# Antibody design against a Methylogaea oryzae TRAM domain-containing protein

A lysine on one strand of the target, the TRAM domain-containing protein of Methylogaea oryzae, meets the starting antibody Fv through both side-chain packing and a backbone hydrogen bond. Two tyrosines and several loop residues lie nearby. All structures and binding effects here are computed estimates, still to be confirmed by experiment.

Target sequence: MAQLTERPEMGTRIRVIAAGKYQGWTGYVAGPSYIPGEEAYVKVRVSKSAASGLQEIKVAWAAGLEKLEEAR

Starting Fv: VH: EVQLQQSGPGLVKPSQTLSLTCAISGDSISSSSIDWNWIRQSPSRGLEWLGRTYYDSRWHNDYAVSVKSRITINPDTSKNQFSLQLNSVTPEDTAVYYCARGIELITRNGEYLVIDVWGQGTMVTVSS VL: QAVVTQPASVSGSPGQSITISCTGTSSDLGARIAVSWYQQHPGKAPKLIIYENKRRPSGISYRFSGSKSGNTASLTISGLQAEDEANYYCSSYNGGISFGGGTKVTVL

The predicted pose of the binder on its target:
Amino acid sequence: MAQLTERPEMGTRIRVIAAGKYQGWTGYVAGPSYIPGEEAYVKVRVSKSAASGLQEIKVAWAAGLEKLEEAR
Amino acid sequence: EVQLQQSGPGLVKPSQTLSLTCAISGDSISSSSIDWNWIRQSPSRGLEWLGRTYYDSRWHNDYAVSVKSRITINPDTSKNQFSLQLNSVTPEDTAVYYCARGIELITRNGEYLVIDVWGQGTMVTVSS
Amino acid sequence: QAVVTQPASVSGSPGQSITISCTGTSSDLGARIAVSWYQQHPGKAPKLIIYENKRRPSGISYRFSGSKSGNTASLTISGLQAEDEANYYCSSYNGGISFGGGTKVTVL
Repeated sequence: MAQLTERPEMGTRIRVIAAGKYQGWTGYVAGPSYIPGEEAYVKVRVSKSAASGLQEIKVAWAAGLEKLEEAR
Repeated sequence: EVQLQQSGPGLVKPSQTLSLTCAISGDSISSSSIDWNWIRQSPSRGLEWLGRTYYDSRWHNDYAVSVKSRITINPDTSKNQFSLQLNSVTPEDTAVYYCARGIELITRNGEYLVIDVWGQGTMVTVSS
Repeated sequence: QAVVTQPASVSGSPGQSITISCTGTSSDLGARIAVSWYQQHPGKAPKLIIYENKRRPSGISYRFSGSKSGNTASLTISGLQAEDEANYYCSSYNGGISFGGGTKVTVL
């Protein structure tokens, strides 16, 4: 549960903390948002649970994502 | 580059159904985080969002309250198009109709829809 | 449905800065509500110029800037040019899109 202070790299494990439908969903950064000139958003693949499929959404990384720590 | 090409008749009689089609090039109608919208514009009402269709595990629709009882927006994945049907039209439905691509962004405060590509517009007159 | 209010018209001379306001209630334009701005020249479709209060899409001149404070969003056009003469619409999103009534910008 770490605050992101820079744009996360592809593969970074994340949880959605943005309010709304996807809050609490987990997954990973899948690449840039592909909105021209936009650096504040990243594309992530996330799911509600291990049993559900991944969805691809564009999230504001600084305020909308938190980094998941590696398991020990 | 994404382009939206509209088609459909420009004159509709009162009480009939207004029908328009929007063909999408440069994107897929089932693209994630993308919504497909209809918006109309008239001198008396200005710009008015009518509704959207989008794919999220299944097809969803959201319609503006003002037209919810009369509107249908349908995707056609085989043609990469979506349509507008507005039933029981009156002269107050006279407007320029636009199809439009919306991008869903997840901000800290939730979902936000931004319209980034507009079709060319279709002037529809409802008159006897 | 949200109601967002704009002045009917604003004018300025070439080179000046002008500001267009967009105002609503807390539920329509409060701190959690993001605002977009669209430019529309006569006979053309609207064009996105500002989103999420202040972000500028690629290809939009830096002369256009947006801000939001309280229940008021503002679009500022600096270095006003003849081609800026158009209608400008704010919009907000809260389950659906609501548009302001539009502001006609006249370049004197």

Numbering is sequential along each chain, rather than following an antibody scheme. Binder residues are marked VH or VL, and unmarked residues belong to the target. Each candidate is built from and compared with the parent sequence, meaning the best design so far.

## Candidate 1: VH 105 and 108

Basically, L to I at VH position 105 with R to L at VH position 108 pushes predicted binding far downward. In the parent, these CDR3 residues touch separate patches: VH L105 rests against I35, Y41 and K58, while VH R108 contacts A63 and forms a backbone hydrogen bond with A19. No reliable bound arrangement emerges, and either change could be responsible.

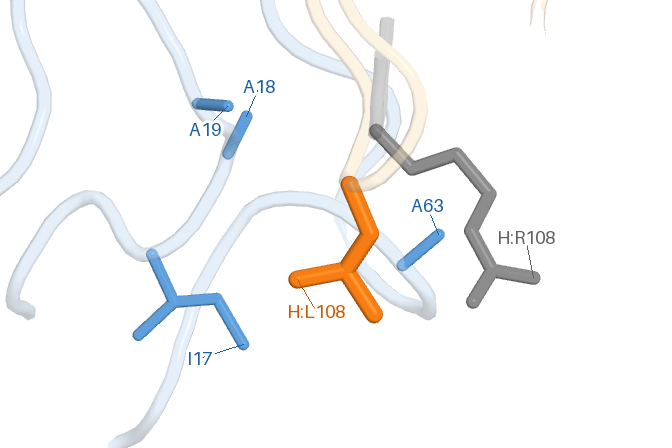
R to L at VH position 108 near target A18, A19 and A63, with the old side chain gray, the new one orange and target residues blue. Each close-up shows one of several predicted models, with close polar atoms joined by dashes; some don't hold up in repeat predictions, and the text doesn't count them.

## Candidate 2: VH 32 and 111

Predicted consequence of S to Y at VH position 32 and E to M at VH position 111: greatly weakened binding. VH S32 in CDR1 hydrogen-bonds to E56, and VH E111 in CDR3 to the K21 backbone. The model cannot place this candidate convincingly. Tyrosine may crowd the serine's spot, and methionine is a poor hydrogen-bond partner.

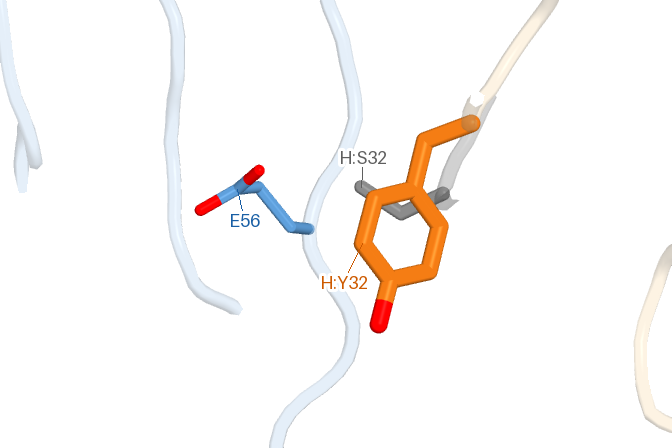
S to Y at VH position 32 beside target E56.

## Candidate 3: VH 106 and VL 58

In the presence of I to L at VH position 106 and S to G at VL position 58, modelled binding appears sharply diminished. VH I106 nestles among Y22, I57, K58 and V59, its backbone bonded to K58 and A60. VL S58 in CDR2 touches P36. The resulting complex is too uncertain to read, but losing the beta branch that suits strand pairing is one possible cause.

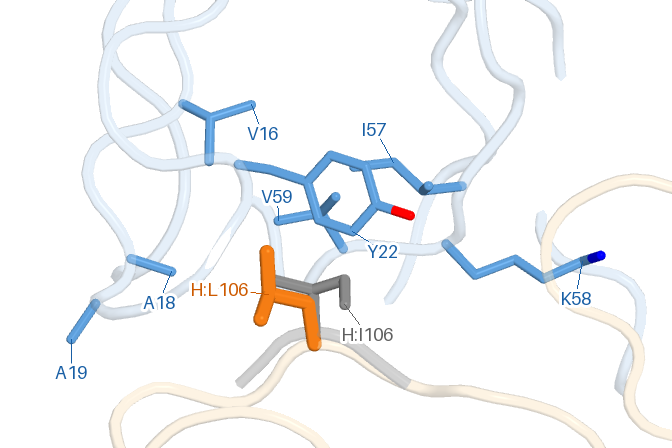
I to L at VH position 106 among target Y22, I57, K58 and V59.

## Candidate 4: VH 111

Per the calculation, E to F at VH position 111 appears to compromise binding severely. This single change is enough to leave the Fv without a dependable placement. Phenylalanine has no side-chain oxygen, so the likely cost is glutamate's hydrogen bond to the K21 backbone.

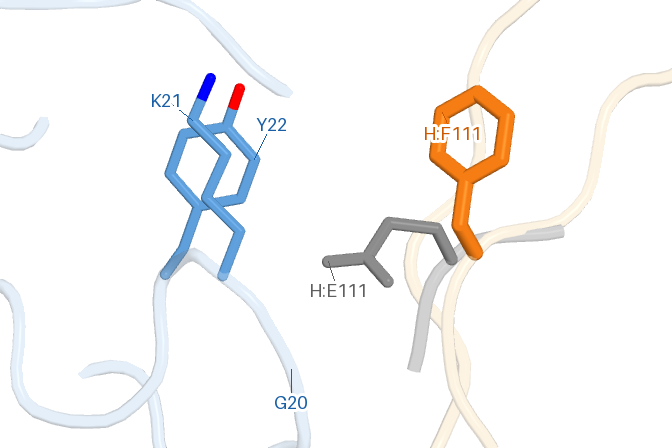
E to F at VH position 111 near target G20, K21 and Y22.

## Candidate 5: VH 32 and 33

The short version for S to H at both VH positions 32 and 33: much worse predicted binding. Both serines hydrogen-bond to E56, with VH S33 reaching its backbone. The histidines yield no trustworthy complex, perhaps because their rings cannot bond at the close range a small hydroxyl allows.

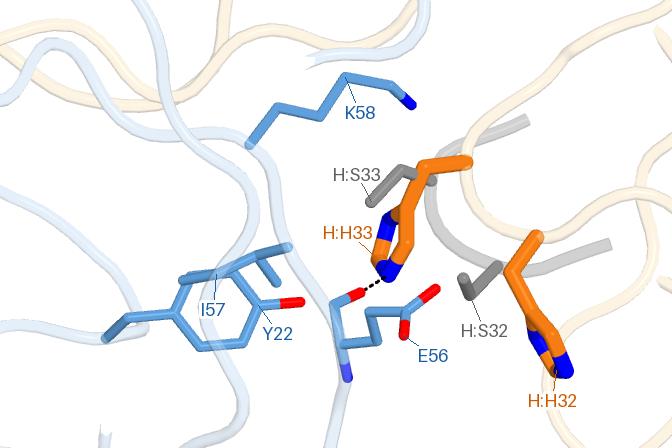
S to H at VH positions 32 and 33 near target E56, I57 and K58.

## Candidate 6: VH 109

The complex with N to Y at VH position 109 is predicted to be tighter than the parent's. This CDR3 residue only grazes A19 before and after, so the contacts do not explain the gain. VH Y109 enters the parent sequence.

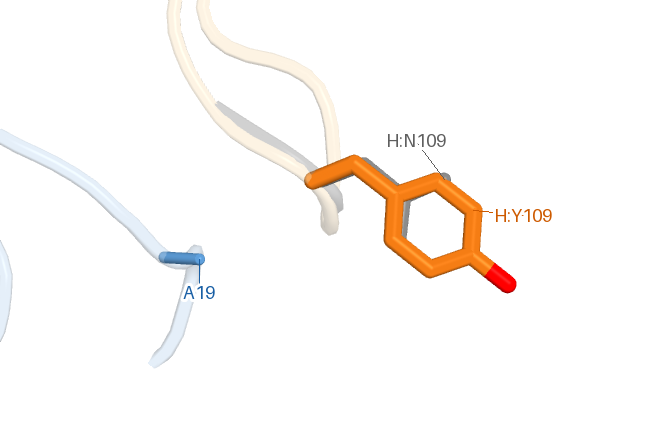
N to Y at VH position 109 beside target A19.

## Candidate 7: VH 105 and VL 58

Basically, L to W at VH position 105 with S to A at VL position 58 sends expected binding steeply downward. No credible binding arrangement is found. Tryptophan may not fit leucine's space against I35, Y41 and K58, although the hydroxyl removed beside P36 could also matter.

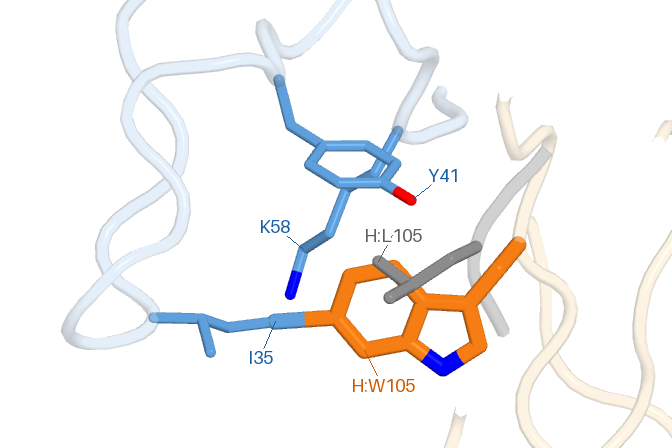
L to W at VH position 105 near target I35, Y41 and K58.

## Candidate 8: VH 103 and 105

Computed consequence of I to Y at VH position 103 and L to V at VH position 105: far weaker binding. Both parent residues lean on I35 and K58, and VH L105 also reaches Y41. The candidate's position on the target is unresolved. Enlarging one side chain while shortening its neighbor may spoil their shared nonpolar surface.

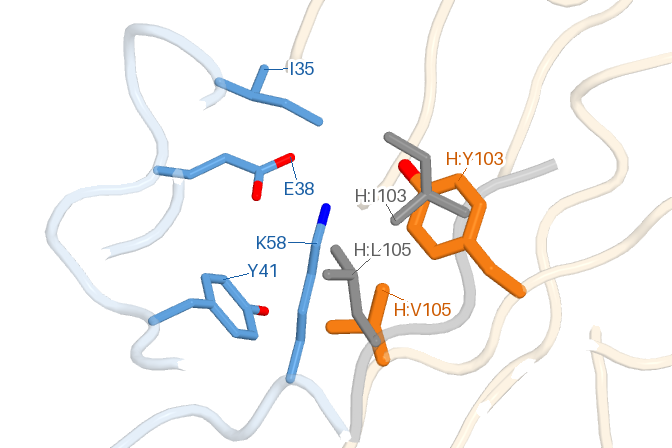
I to Y at VH position 103 and L to V at VH position 105 near target I35, Y41 and K58.

## Candidate 9: VH 32 and 109

With S to Y at VH position 32 and Y to M at VH position 109, predicted binding is greatly diminished. The changes replace a hydrogen-bond partner of E56 and the tyrosine skimming A19, and no reliable complex forms in the model. VH Y32 recurs from candidate 2, which casts suspicion on it without isolating its effect.

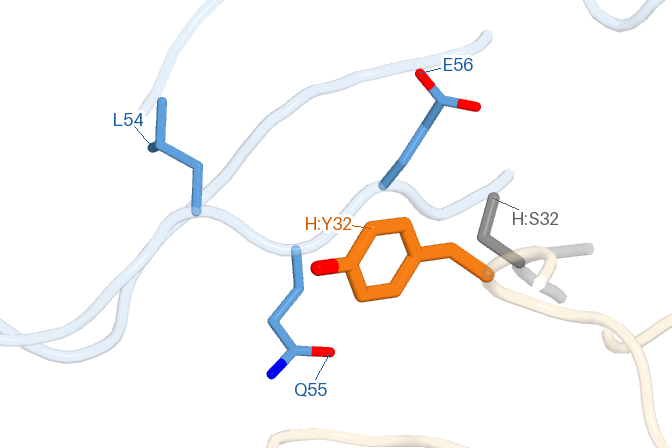
S to Y at VH position 32 near target L54, Q55 and E56.

## Candidate 10: VH 56 and 108

Per the model, D to N at VH position 56 with R to I at VH position 108 appears to compromise binding. In CDR2, VH N56 gives up aspartate's salt bridge with K21, instead hydrogen-bonding to Y22 and Q55 and resting against Q55. VH I108 keeps the A19 backbone bond and the A63 contact. Each change removes a charge, and their effects cannot be separated.

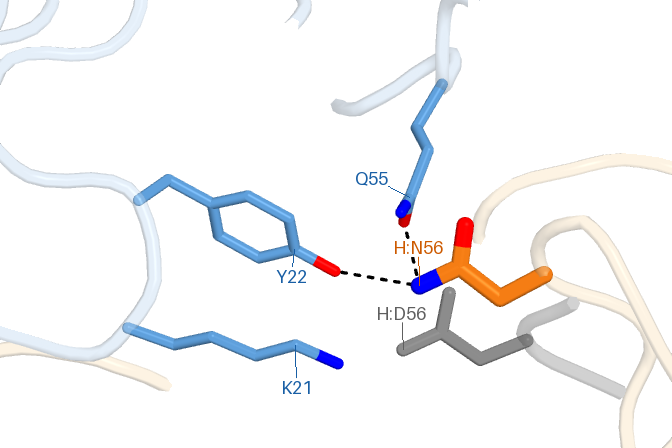
D to N at VH position 56 near target K21, Y22 and Q55.

## Candidate 11: VH 107 and 111

The short version for T to N at VH position 107 and E to Y at VH position 111: much poorer expected binding. VH 107 still only brushes A18, A19, Y41 and A60, but VH Y111 loses the K21 bond and finds no lasting partner. VH I106 loses its packing with K58, and VH G110 its backbone bond with A19. New contacts from VH Y112 to Y41, VL Y51 to I35 and VL S58 to P36 apparently fail to compensate.

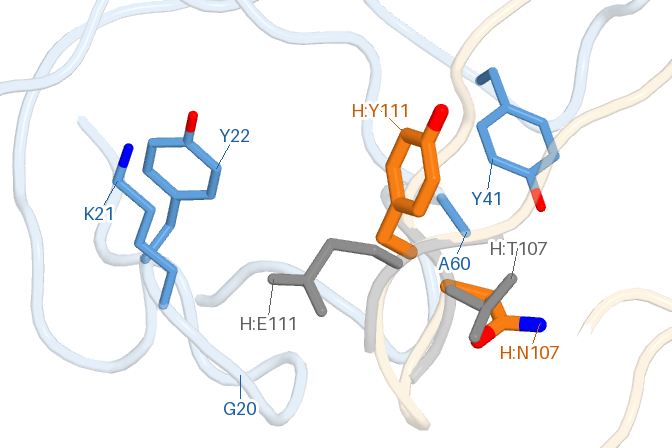
T to N at VH position 107 and E to Y at VH position 111 near target K21, Y22, Y41 and A60.

## Candidate 12: VH 110

The complex bearing G to V at VH position 110 is predicted to be far looser than the parent's. The glycine forms a backbone hydrogen bond with A19, and valine alone leaves no convincing bound arrangement. This part of CDR3 probably needs glycine's backbone freedom or its lack of a side chain.

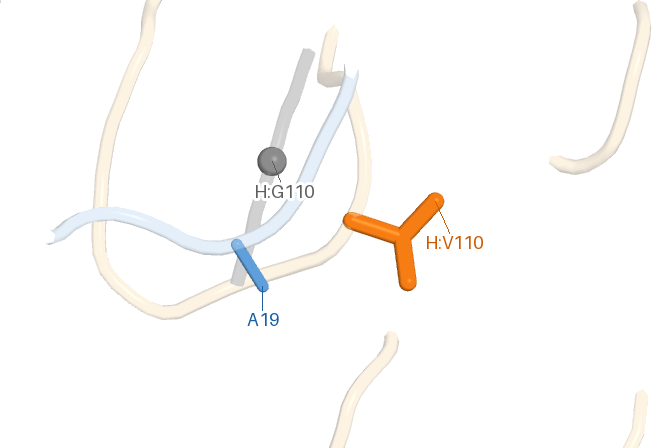
G to V at VH position 110 beside target A19.

## Candidate 13: VH 56 and 106

Basically, D to N at VH position 56 with I to V at VH position 106 pushes predicted binding upward. VH N56 lacks the K21 salt bridge but hydrogen-bonds to and lies against Q55. VH V106, smaller yet still beta-branched, retains all of isoleucine's partners and both backbone bonds, while VH E111 gains contact with Y22. VH N56 also appears in candidate 10, so the valine may drive the gain, though neither change is tested alone. Both join the parent sequence.

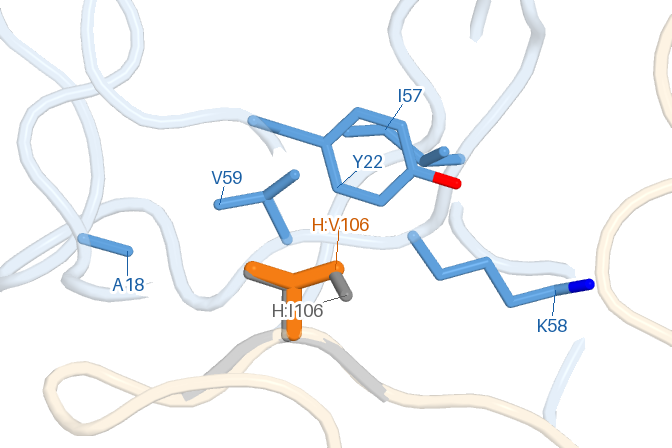
I to V at VH position 106 among target Y22, I57, K58 and V59.

## Candidate 14: VH 56 and VL 32

Modelled consequence of N to Q at VH position 56 and R to W at VL position 32: substantially weakened binding. The longer amide still touches Q55 but moves its hydrogen bond to Y22. In VL CDR1, tryptophan loses arginine's faint contact with A19. These modest shifts do not readily explain so large a drop.

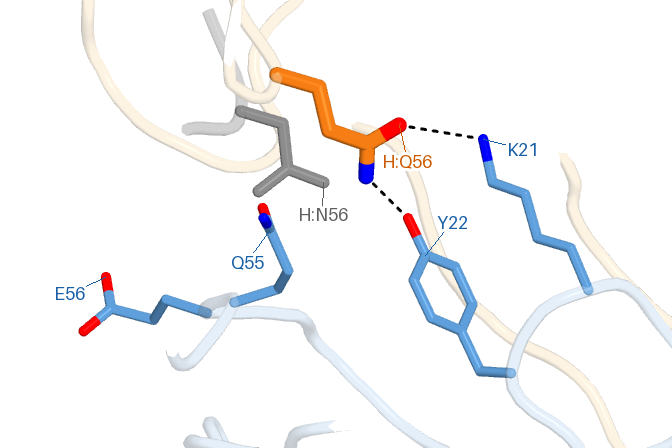
N to Q at VH position 56 near target K21, Y22 and Q55.

## Candidate 15: VH 106 and VL 32

In the presence of V to N at VH position 106 and R to Y at VL position 32, computed binding appears much diminished. The Fv has no dependable placement. A polar amide probably suits the largely nonpolar patch of Y22, I57 and V59 poorly. However, VL R32, despite its marginal A19 contact, is also replaced in candidate 14 and may contribute.

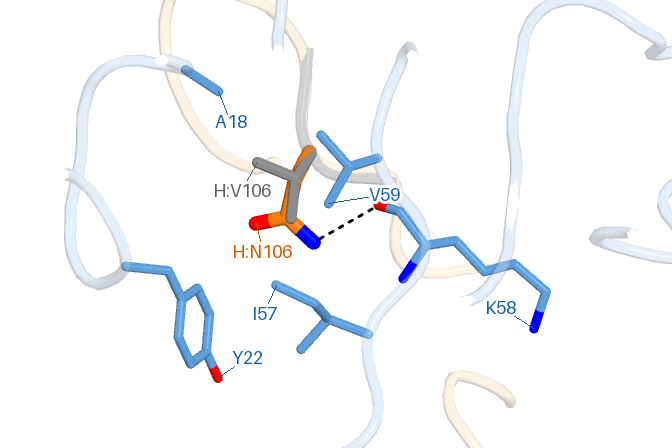
V to N at VH position 106 among target Y22, I57, K58 and V59.

## Candidate 16: VH 107 and 112

Per the prediction, T to G at VH position 107 with Y to F at VH position 112 appears to boost binding. VH G107 keeps threonine's glancing contacts. VH F112 settles against Y41, where the tyrosine had no persistent target contact, while VL E52 stops packing there. Removing a hydroxyl and a neighboring side chain may let the rings meet. The pair is carried into the parent sequence.

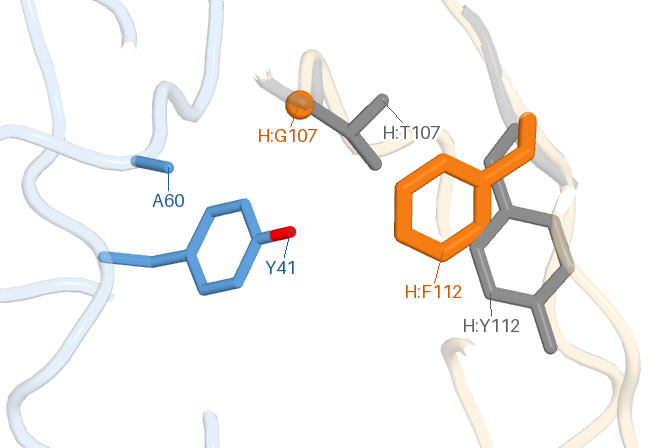
T to G at VH position 107 and Y to F at VH position 112 near target Y41 and A60.

## Candidate 17: VH 105 and 107

The short version for L to F at VH position 105 and G to T at VH position 107: far worse modelled binding. VH F105 adds I35 to leucine's current partners, Y41 and K58, while the contacts of VH 107 stay slight. VH I103 gains packing with K58 and VH E104 a salt bridge with K21. The added contacts do not explain the decline, though crowding near Y41 might.

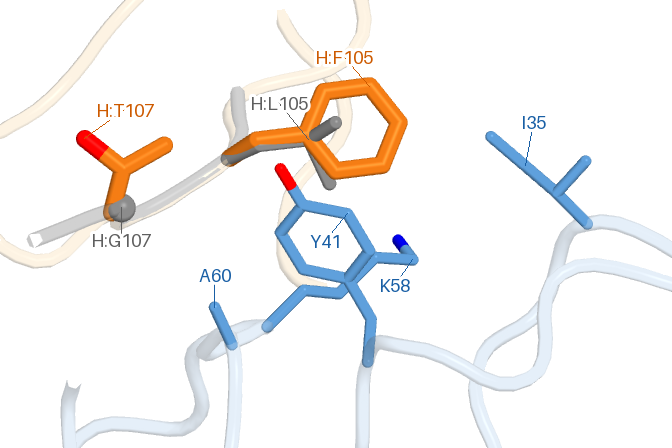
L to F at VH position 105 and G to T at VH position 107 near target I35, Y41, K58 and A60.

## Candidate 18: VH 103 and VL 51

The complex bearing I to D at VH position 103 and Y to N at VL position 51 is expected to be looser than the parent's. VH D103 turns a light touch on K58 into a salt bridge. The framework residue VL 51 trades its E38 hydrogen bond for one to Y41 and contact with P36. VL L48 and VL P57 also reach P36, and VL R55 reaches A40. However, VH S32 and VH S33 lose packing with E56 and K58 respectively, and VH N56 loses its Q55 bond, suggesting a costly shift toward the VL side.

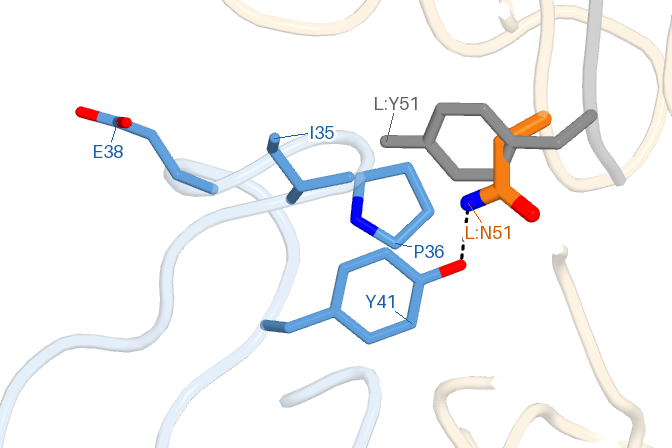
Y to N at VL position 51 near target P36, E38 and Y41.

## The resulting design

Candidate 16 is the best overall, with a confidently modelled interface and far better predicted binding than the start. It carries VH N56, V106, G107, Y109 and F112, with VL unchanged.

Final Fv: VH: EVQLQQSGPGLVKPSQTLSLTCAISGDSISSSSIDWNWIRQSPSRGLEWLGRTYYNSRWHNDYAVSVKSRITINPDTSKNQFSLQLNSVTPEDTAVYYCARGIELVGRYGEFLVIDVWGQGTMVTVSS VL: QAVVTQPASVSGSPGQSITISCTGTSSDLGARIAVSWYQQHPGKAPKLIIYENKRRPSGISYRFSGSKSGNTASLTISGLQAEDEANYYCSSYNGGISFGGGTKVTVL

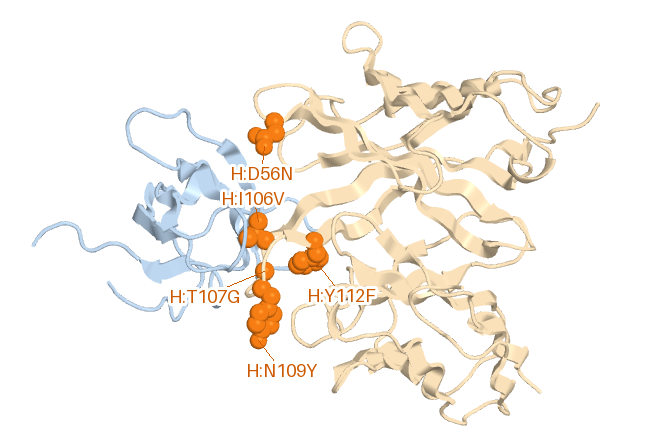
The whole final complex, with the target pale blue, the binder pale orange and side chains that differ from the start as orange spheres.

## What this target wants from a binder

The predictions favor a VH CDR3 that bonds backbone to backbone, through VH 106 to K58 and A60, and through VH 108 and 110 to A19. The preferred side chains are a compact, beta-branched valine at VH 106 against Y22 and V59, leucine at VH 105 against Y41 and K58, glycine at VH 110, and glutamate at VH 111 for the K21 backbone. VH G107 and F112 are favored as a pair near Y41, and VH Y109 helps for reasons the contacts leave open.

Around this core, the models favor small polar groups: serines at VH 32 and 33 for E56, and asparagine at VH 56 for Q55 when accompanied by VH V106. VL Y51, VL E52 and VL S58 meet E38, Y41 and P36 respectively.

The clearest changes to avoid are valine at VH 110 and phenylalanine at VH 111, each strongly unfavorable on its own in the predictions. Rings at VH 32 or 33, and replacements of VH L105, VH R108 or VL R32, also fare poorly, though only in combinations. Extra contacts, even salt bridges, do not guarantee better predicted binding.